# Editing a minibinder against an XRE family transcriptional regulator

The target is an XRE family transcriptional regulator from Bacteroidota, or possibly one domain of it.

Target sequence: MLTEIEKFVIGEVKKLRTERNMSQADLALSIGVSIGFIGKVESLRYNSKYNLNHINNIAKTLNISPKDLLPKEHL

Starting binder sequence: SEELREFAVKKLKKIGVSEENAEDLAEFFAMRYFGEEETTKLDGEKGAAALMKQIIAQLPPEDQKKMAEQFADLVGEVEAKAKELQ

The predicted pose of the binder on its target:
Amino acid sequence: MLTEIEKFVIGEVKKLRTERNMSQADLALSIGVSIGFIGKVESLRYNSKYNLNHINNIAKTLNISPKDLLPKEHL
Amino acid sequence: SEELREFAVKKLKKIGVSEENAEDLAEFFAMRYFGEEETTKLDGEKGAAALMKQIIAQLPPEDQKKMAEQFADLVGEVEAKAKELQ
Repeated sequence: MLTEIEKFVIGEVKKLRTERNMSQADLALSIGVSIGFIGKVESLRYNSKYNLNHINNIAKTLNISPKDLLPKEHL
Repeated sequence: SEELREFAVKKLKKIGVSEENAEDLAEFFAMRYFGEEETTKLDGEKGAAALMKQIIAQLPPEDQKKMAEQFADLVGEVEAKAKELQ
């Protein structure tokens, strides 16, 4: 079961990738995961979530700090 | 759209696509034809195209053209099935 912080990160990644016109497939290829992985994570129906290495690579792709994917205050 | 996913998985396995790739492709097709938002439909379209390209590229060169033709035929069948279900 996904925690609140995990859902927050998933939501921020989706928001930022779509603002940059990046598809799920574009992001998956950029960070070196399977093409279906982003879709499983974003669906919230699986226990799939981003680990710290994913977050770092996503931040590189989006040209942001990894901390920008986290809430500014605890949840 | 569950019916479309089941239809697509069955067809994809018949032409030699692995279970995992067939399930991923079928989900992208469901997003493309039954997605509620245009961004979801675009994710489905781009995801299906990218995954089919990857599957073809991983085959021996002598098998690539045949798989590409089989995918083109299958995409037409999936589209027709989706329209039937809508």

All structures and effects described here come from computational prediction, not measurement, and real binding may differ.

## Around the target's Ile35

The first variant has three edits in the binder's third helix: arginine in place of Lys46, isoleucine in place of Ala50 and phenylalanine in place of Leu51. It is predicted to be strongly deleterious. In the starting design, Lys46 rests against the target's Ser23, Leu51 packs against its Ile35, and Ala50 grazes its Ala25 and Ile35. The variant cannot be placed reliably on the target, perhaps because three larger side chains crowd this patch.

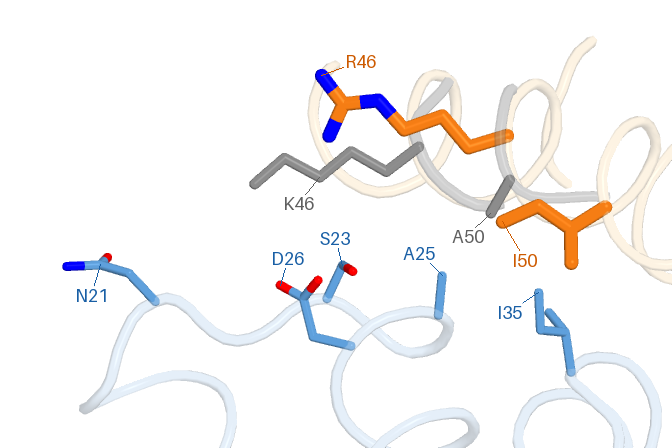
Arginine in place of Lys46 and isoleucine in place of Ala50 are shown near the target's Ser23, Ala25, Asp26 and Ile35, with old side chains gray, new ones orange and target residues blue. The close-ups each come from a single predicted structure, whose polar contacts are dashed; the text counts only contacts that most of the models share.

With glutamine in place of Phe28 and glycine in place of Leu51, the binder is far inferior by the score. Phe28, in the second helix, normally lies against the target's Ile35 and Gly36, so both edits strip nonpolar surface from around Ile35. That loss, along with glycine's tendency to loosen helices, may be why no dependable binding mode emerges.

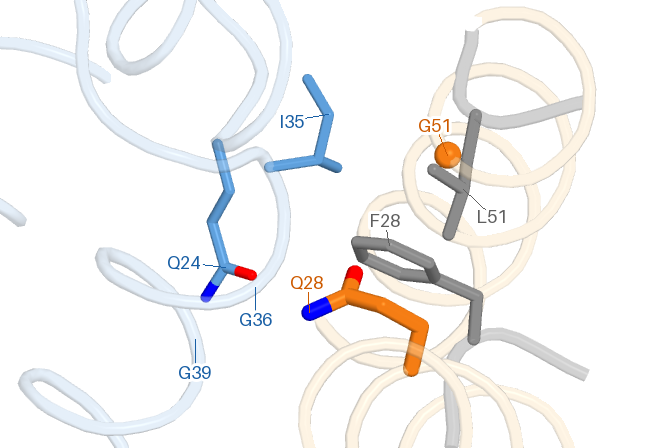
Glutamine in place of Phe28 and glycine in place of Leu51 are shown with the target's Gln24, Ile35 and Gly36.

## The second helix and the start of the third

Glutamate in place of Asp24, tyrosine in place of Phe28 and glutamine in place of Met31 are together predicted to be highly deleterious. The binder's Asp24 only brushes the target's Gly36 and Lys40, and its Met31 only brushes the target's Gln24. Phe28 has the firmest contact of the three, and an added hydroxyl might fit poorly there, but the variant's position is too uncertain to tell.

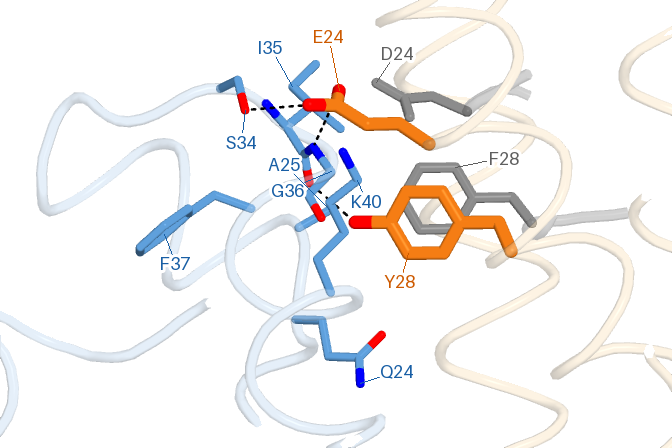
Tyrosine in place of Phe28 and glutamate in place of Asp24 are shown with the target's Ser34, Ile35, Gly36 and Lys40.

The next variant carries isoleucine in place of Glu27, serine in place of Met31 and leucine in place of Asp43. By the score it is much inferior. Glu27 and Met31 make only glancing contacts, but Asp43, in the third helix, forms a salt bridge with the target's Arg17 and a hydrogen bond to the backbone of its Gln24. Leucine's side chain can do neither, a plausible reason that the complex no longer has a clear arrangement.

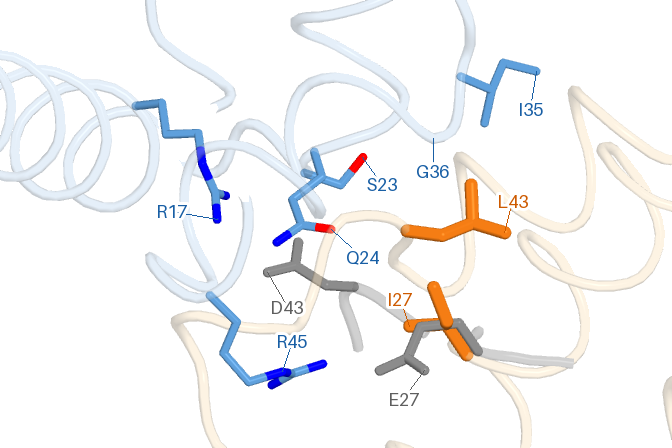
Leucine in place of Asp43 and isoleucine in place of Glu27 are overlaid on the earlier design's pose, with the target's Arg17, Gln24 and Arg45.

A strongly deleterious effect is predicted for tyrosine in place of Phe28 combined with asparagine in place of Asp43. Asparagine keeps aspartate's shape but lacks the charge that pairs with the target's Arg17, while tyrosine brings a polar group toward its Ile35 and Gly36. Either could account for the uncertain placement of the binder.

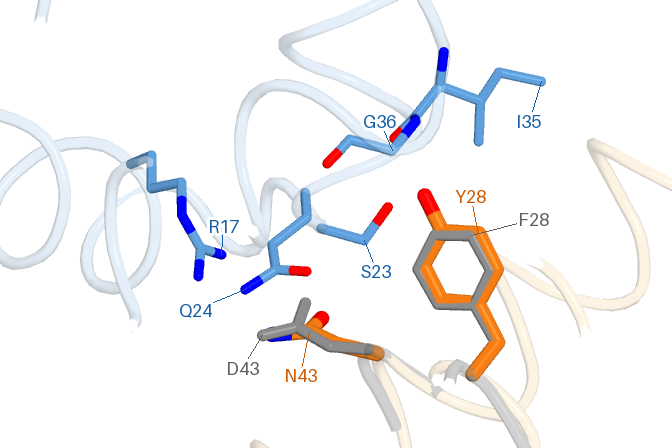
Tyrosine in place of Phe28 and asparagine in place of Asp43 are overlaid on the earlier design's pose, with the target's Arg17, Gln24, Ile35 and Gly36.

Putting glutamate in place of Phe28 and leucine in place of Gln54 gives a variant far inferior by the score. Both original residues pack against the target's Ile35, Gln54 from the third helix. Leucine could in principle suit that neighbour, but a carboxylate is a poor substitute for an aromatic ring on a nonpolar patch. The variant has no trustworthy pose, so the starting design remains the best design so far.

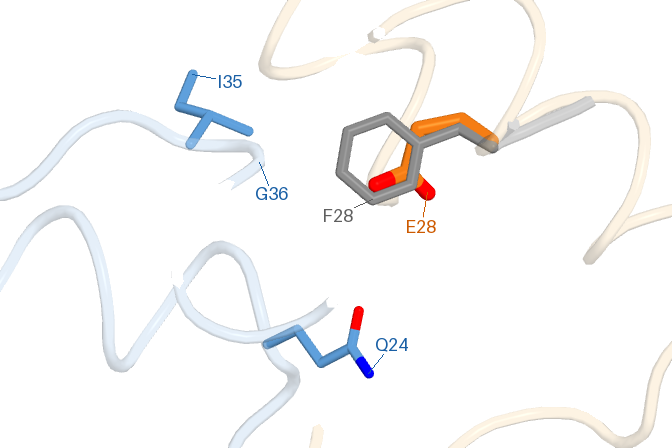
Glutamate in place of Phe28 is overlaid on the earlier design's pose, with the target's Gln24, Ile35 and Gly36.

Glutamine in place of Glu27, together with glutamine in place of Met31, is predicted to be beneficial. Where methionine only grazed the target's Gln24, the amide of Gln31 now hydrogen bonds to it. Gln27 keeps a light touch on the target's Arg45 and also brushes its Gly39, Ser43 and Tyr46. In the binder's first helix, Glu2 gains a salt bridge with Arg45, and Arg5 packs against the same residue.

The new hydrogen bond may contribute, although Gln31 also appeared in an inferior variant with Glu24 and Tyr28, and neither edit is tested alone. This becomes the best design so far, and both glutamines are carried forward.

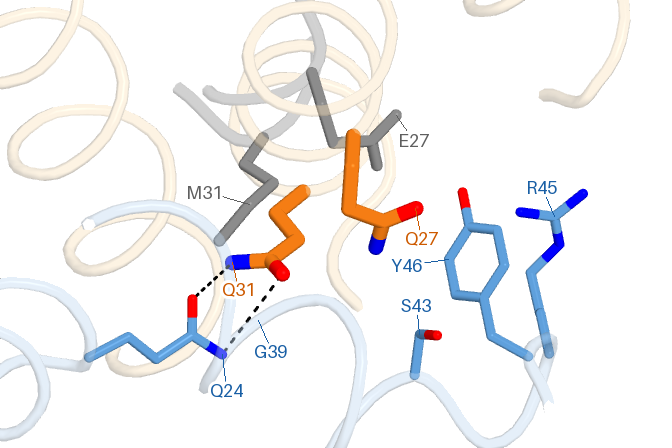
Glutamine in place of Glu27 and glutamine in place of Met31 are shown with the target's Gln24, Gly39, Ser43, Arg45 and Tyr46.

## Facing the target's Gln24, Gly36 and Lys40

Asparagine in place of Gln31 with tryptophan in place of Leu51 is predicted to be severely deleterious. Asparagine is one carbon shorter and may fall short of the hydrogen bond to the target's Gln24. Leu51 touches the target's Ile35 only lightly in the best design so far, yet a bulky indole may still not fit there. No convincing complex is found to distinguish these explanations.

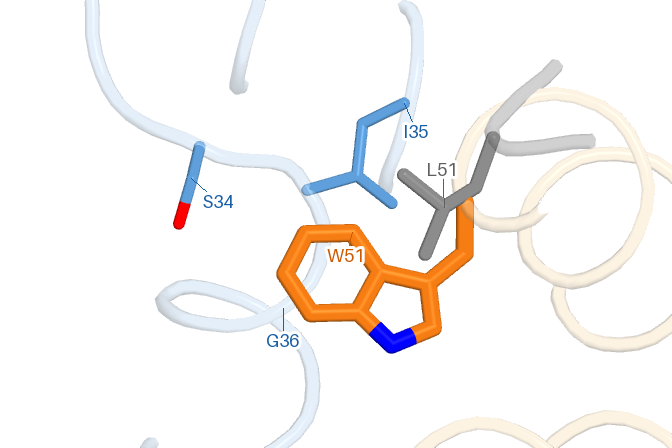
Tryptophan in place of Leu51 is shown with the target's Ser34, Ile35 and Gly36.

The following variant has glutamate in place of Asp24 and aspartate in place of Glu37, and it is far inferior by the score. The binder's Asp24 now packs against the target's Gly36, while its Glu37 sits in a loop without lasting contact with the target. Both edits preserve charge, and the contacts do not explain why the binder's placement becomes unreliable.

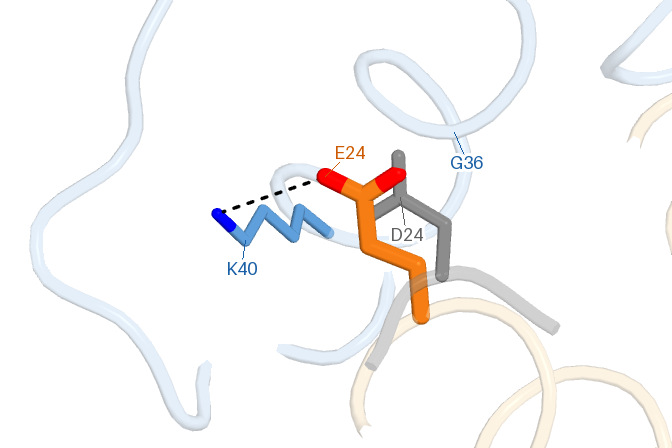
Glutamate in place of Asp24 is shown with the target's Gly36 and Lys40.

Valine in place of Ala8, glutamate in place of Asp24 and phenylalanine in place of Leu74 are jointly predicted to be very deleterious. Of the original residues, only Asp24 holds a contact with the target, at Gly36. Ala8 and Leu74 belong to the first and fourth helices, where larger side chains might disturb the binder's own packing. With the pose unresolved, this remains a guess.

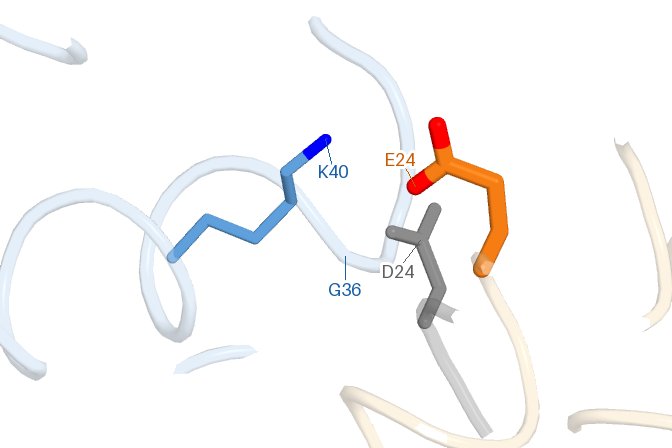
Glutamate in place of Asp24 is overlaid on the earlier design's pose, with the target's Gly36 and Lys40.

A variant with glutamate in place of Asp24, tyrosine in place of Arg32 and alanine in place of Leu42 is superior by the score. Aspartate only packed against the target's Gly36. The longer Glu24 keeps that contact, hydrogen bonds to the target's Ser34 and the Gly36 backbone, and lies against its Lys40. Salt bridges also appear between the binder's Glu23 and the target's Lys40, and between the binder's Lys46 and the target's Asp26.

Positions 32 and 42 make no persistent target contact before or after. Since Glu24 also featured in three much inferior variants, its extra reach seems useful only in some settings, and Tyr32 or Ala42 may help indirectly. All three edits are carried forward in the new best design so far.

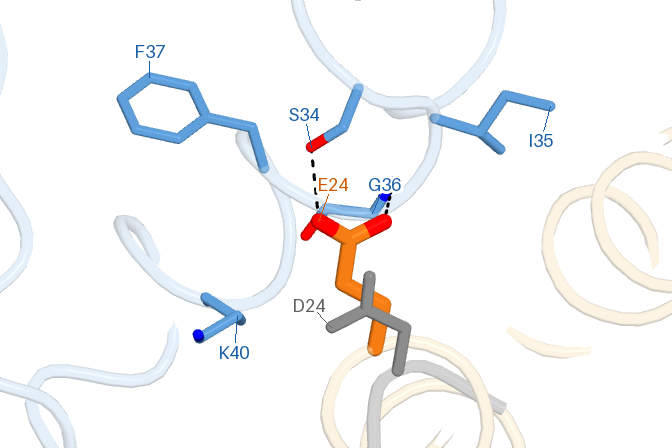
Glutamate in place of Asp24 is shown with the target's Ser34, Ile35, Gly36 and Lys40.

For arginine in place of Phe28 and tyrosine in place of Gln31, the prediction is strongly deleterious. The first edit puts a flexible, charged side chain where a ring covered the target's Ile35 and Gly36. The second removes the amide that bonded to its Gln24. Both may contribute to the lack of a credible pose.

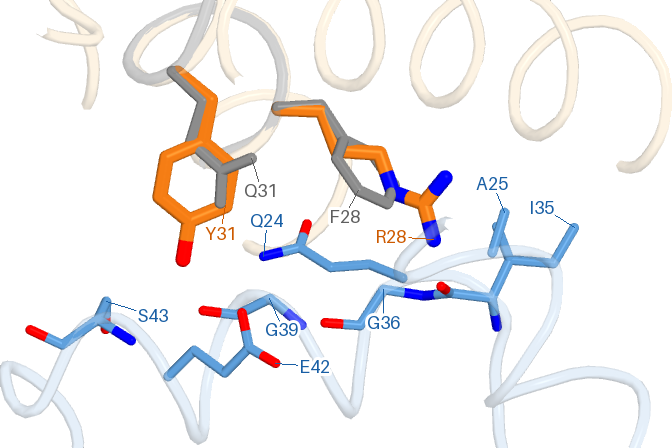
Arginine in place of Phe28 and tyrosine in place of Gln31 are overlaid on the earlier design's pose, with the target's Gln24, Ile35 and Gly36.

Threonine in place of Glu24, alanine in place of Lys46 and proline in place of Leu51 leave the binder greatly inferior by the score. Threonine is probably too short for glutamate's hydrogen bonds to the target's Ser34 and Gly36, and alanine cannot pair with its Asp26. Proline may also distort the third helix beside the target's Ile35. The variant has no well-defined position on the target.

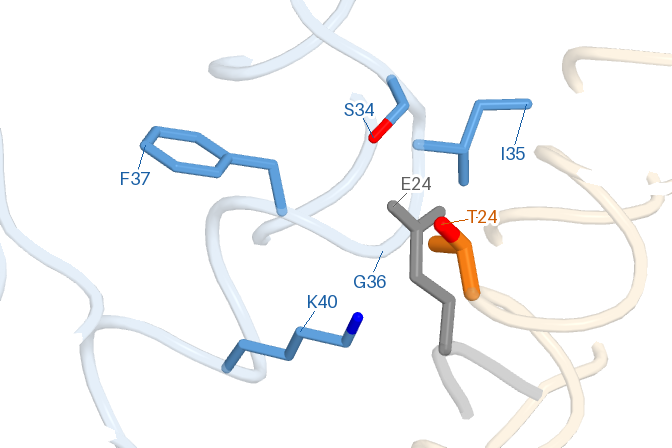
Threonine in place of Glu24 is shown with the target's Ser34, Gly36 and Lys40.

Next come alanine in place of Glu23, aspartate in place of Glu24 and tyrosine in place of Phe28, a combination predicted to be strongly deleterious. Here the new contacts can be read. Ala23 loses the salt bridge to the target's Lys40 and merely grazes its Tyr46. Asp24 takes over that bridge and still packs against the target's Gly36, but gives up the hydrogen bonds to Ser34 and the Gly36 backbone.

Tyr28 keeps the ring's packing, adds contact with the target's Gln24 and hydrogen bonds to the backbone of its Ile35. These gains apparently do not offset the losses, or carry a cost of their own: every variant with Tyr28 is far inferior.

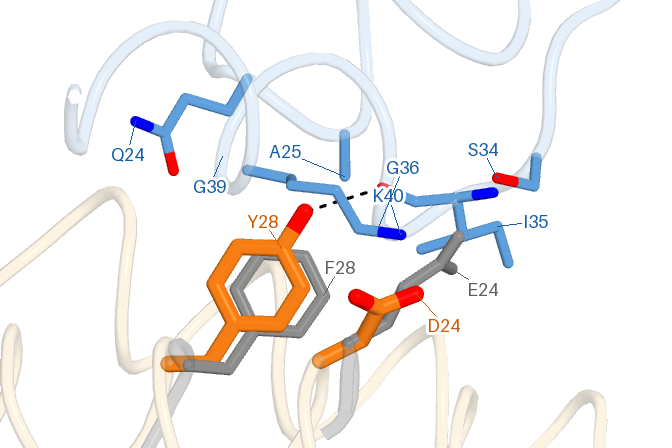
Tyrosine in place of Phe28 and aspartate in place of Glu24 are shown with the target's Gln24, Ser34, Ile35, Gly36 and Lys40.

## The third helix and the charged contacts

With tyrosine in place of Glu23, tryptophan in place of Gly47 and methionine in place of Ala50, the variant is far inferior by the score. Tyrosine cannot keep the salt bridge to the target's Lys40. In the third helix, Gly47 skims the target's Ala25 and Ile35, and Ala50 now packs against Ile35. Large side chains here could hold the helix away from the target, which would fit the absence of a reliable complex.

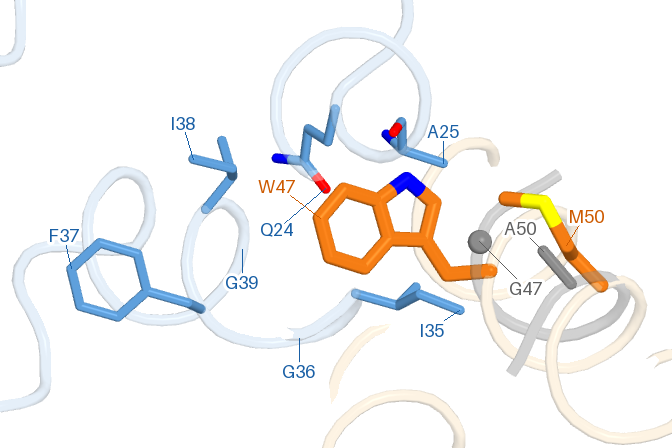
Tryptophan in place of Gly47 and methionine in place of Ala50 are shown with the target's Gln24, Ala25 and Ile35.

A large deleterious effect is predicted for aspartate in place of Arg5, arginine in place of Glu24 and glutamate in place of Asp43. Arg5 packs against the target's Arg45 despite their like charges, so an acid there looks reasonable. However, Arg24 would bring positive charge beside the target's Lys40, and the longer Glu43 might misalign the bonds to its Arg17 and Gln24. The pose is too doubtful to check these ideas.

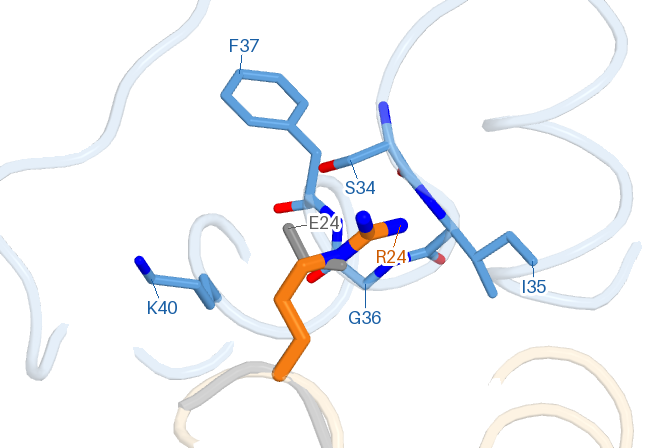
Arginine in place of Glu24 is overlaid on the earlier design's pose, with the target's Ser34, Gly36 and Lys40.

Aspartate in place of Gln31, valine in place of Asp43 and threonine in place of Ala82 produce a variant much inferior by the score. Ala82, in the fourth helix, has no regular contact with the target. The other edits shorten one partner of the target's Gln24 and make another nonpolar, also removing the charge that pairs with its Arg17. These are the likelier reasons that the binder finds no settled position.

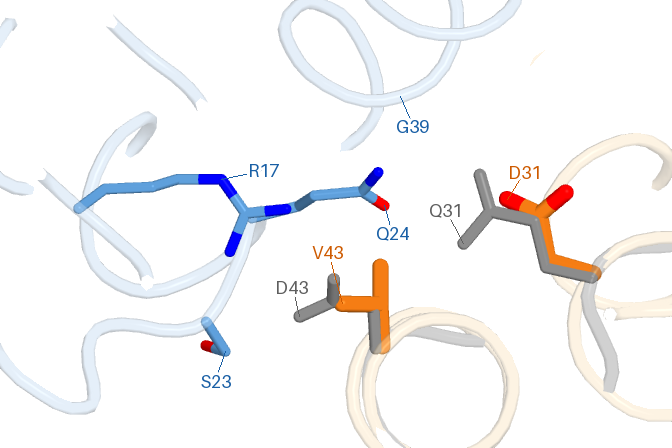
Valine in place of Asp43 and aspartate in place of Gln31 are overlaid on the earlier design's pose, with the target's Arg17 and Gln24.

## What this target wants from a binder

The best design overall carries Glu24, Gln27, Gln31, Tyr32 and Ala42. It is far superior to the starting design by the score, and its interface is predicted with confidence.

Final binder sequence: SEELREFAVKKLKKIGVSEENAEELAQFFAQYYFGEEETTKADGEKGAAALMKQIIAQLPPEDQKKMAEQFADLVGEVEAKAKELQ

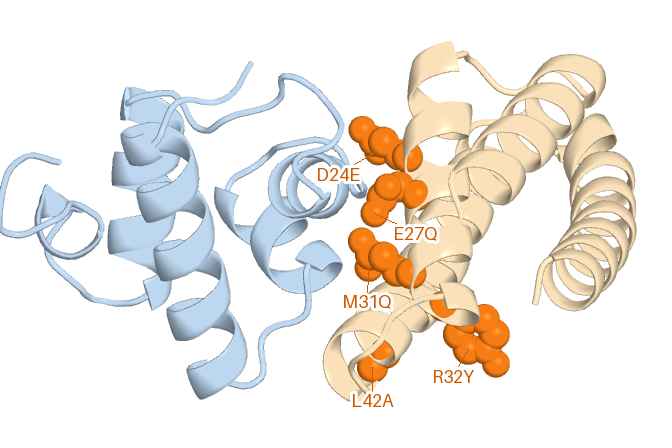
The final complex is shown with the target pale blue, the binder pale orange and the side chains that differ from the start as orange spheres.

The predictions favor a close-fitting, largely nonpolar cover for the target's Ile35, supplied by the binder's Phe28, Ala50, Leu51 and Gln54, with Phe28 also lying over the target's Gly36. Around this patch they favor polar side chains of the appropriate length: glutamate at binder position 24 for the target's Ser34 and Gly36 backbone, glutamine at 31 for its Gln24, and aspartate at 43 for its Arg17 and Gln24 backbone. Complementary charges complete the interface, with the binder's Glu2, Glu23 and Lys46 meeting the target's Arg45, Lys40 and Asp26, respectively.

Because every variant combines edits, these preferences are inferences. The predictions argue against polar or charged replacements for the binder's Phe28, added bulk at positions 47, 50 and 51, and glycine or proline at 51. They also favor leaving Asp43 untouched and not shortening Glu24 or Gln31.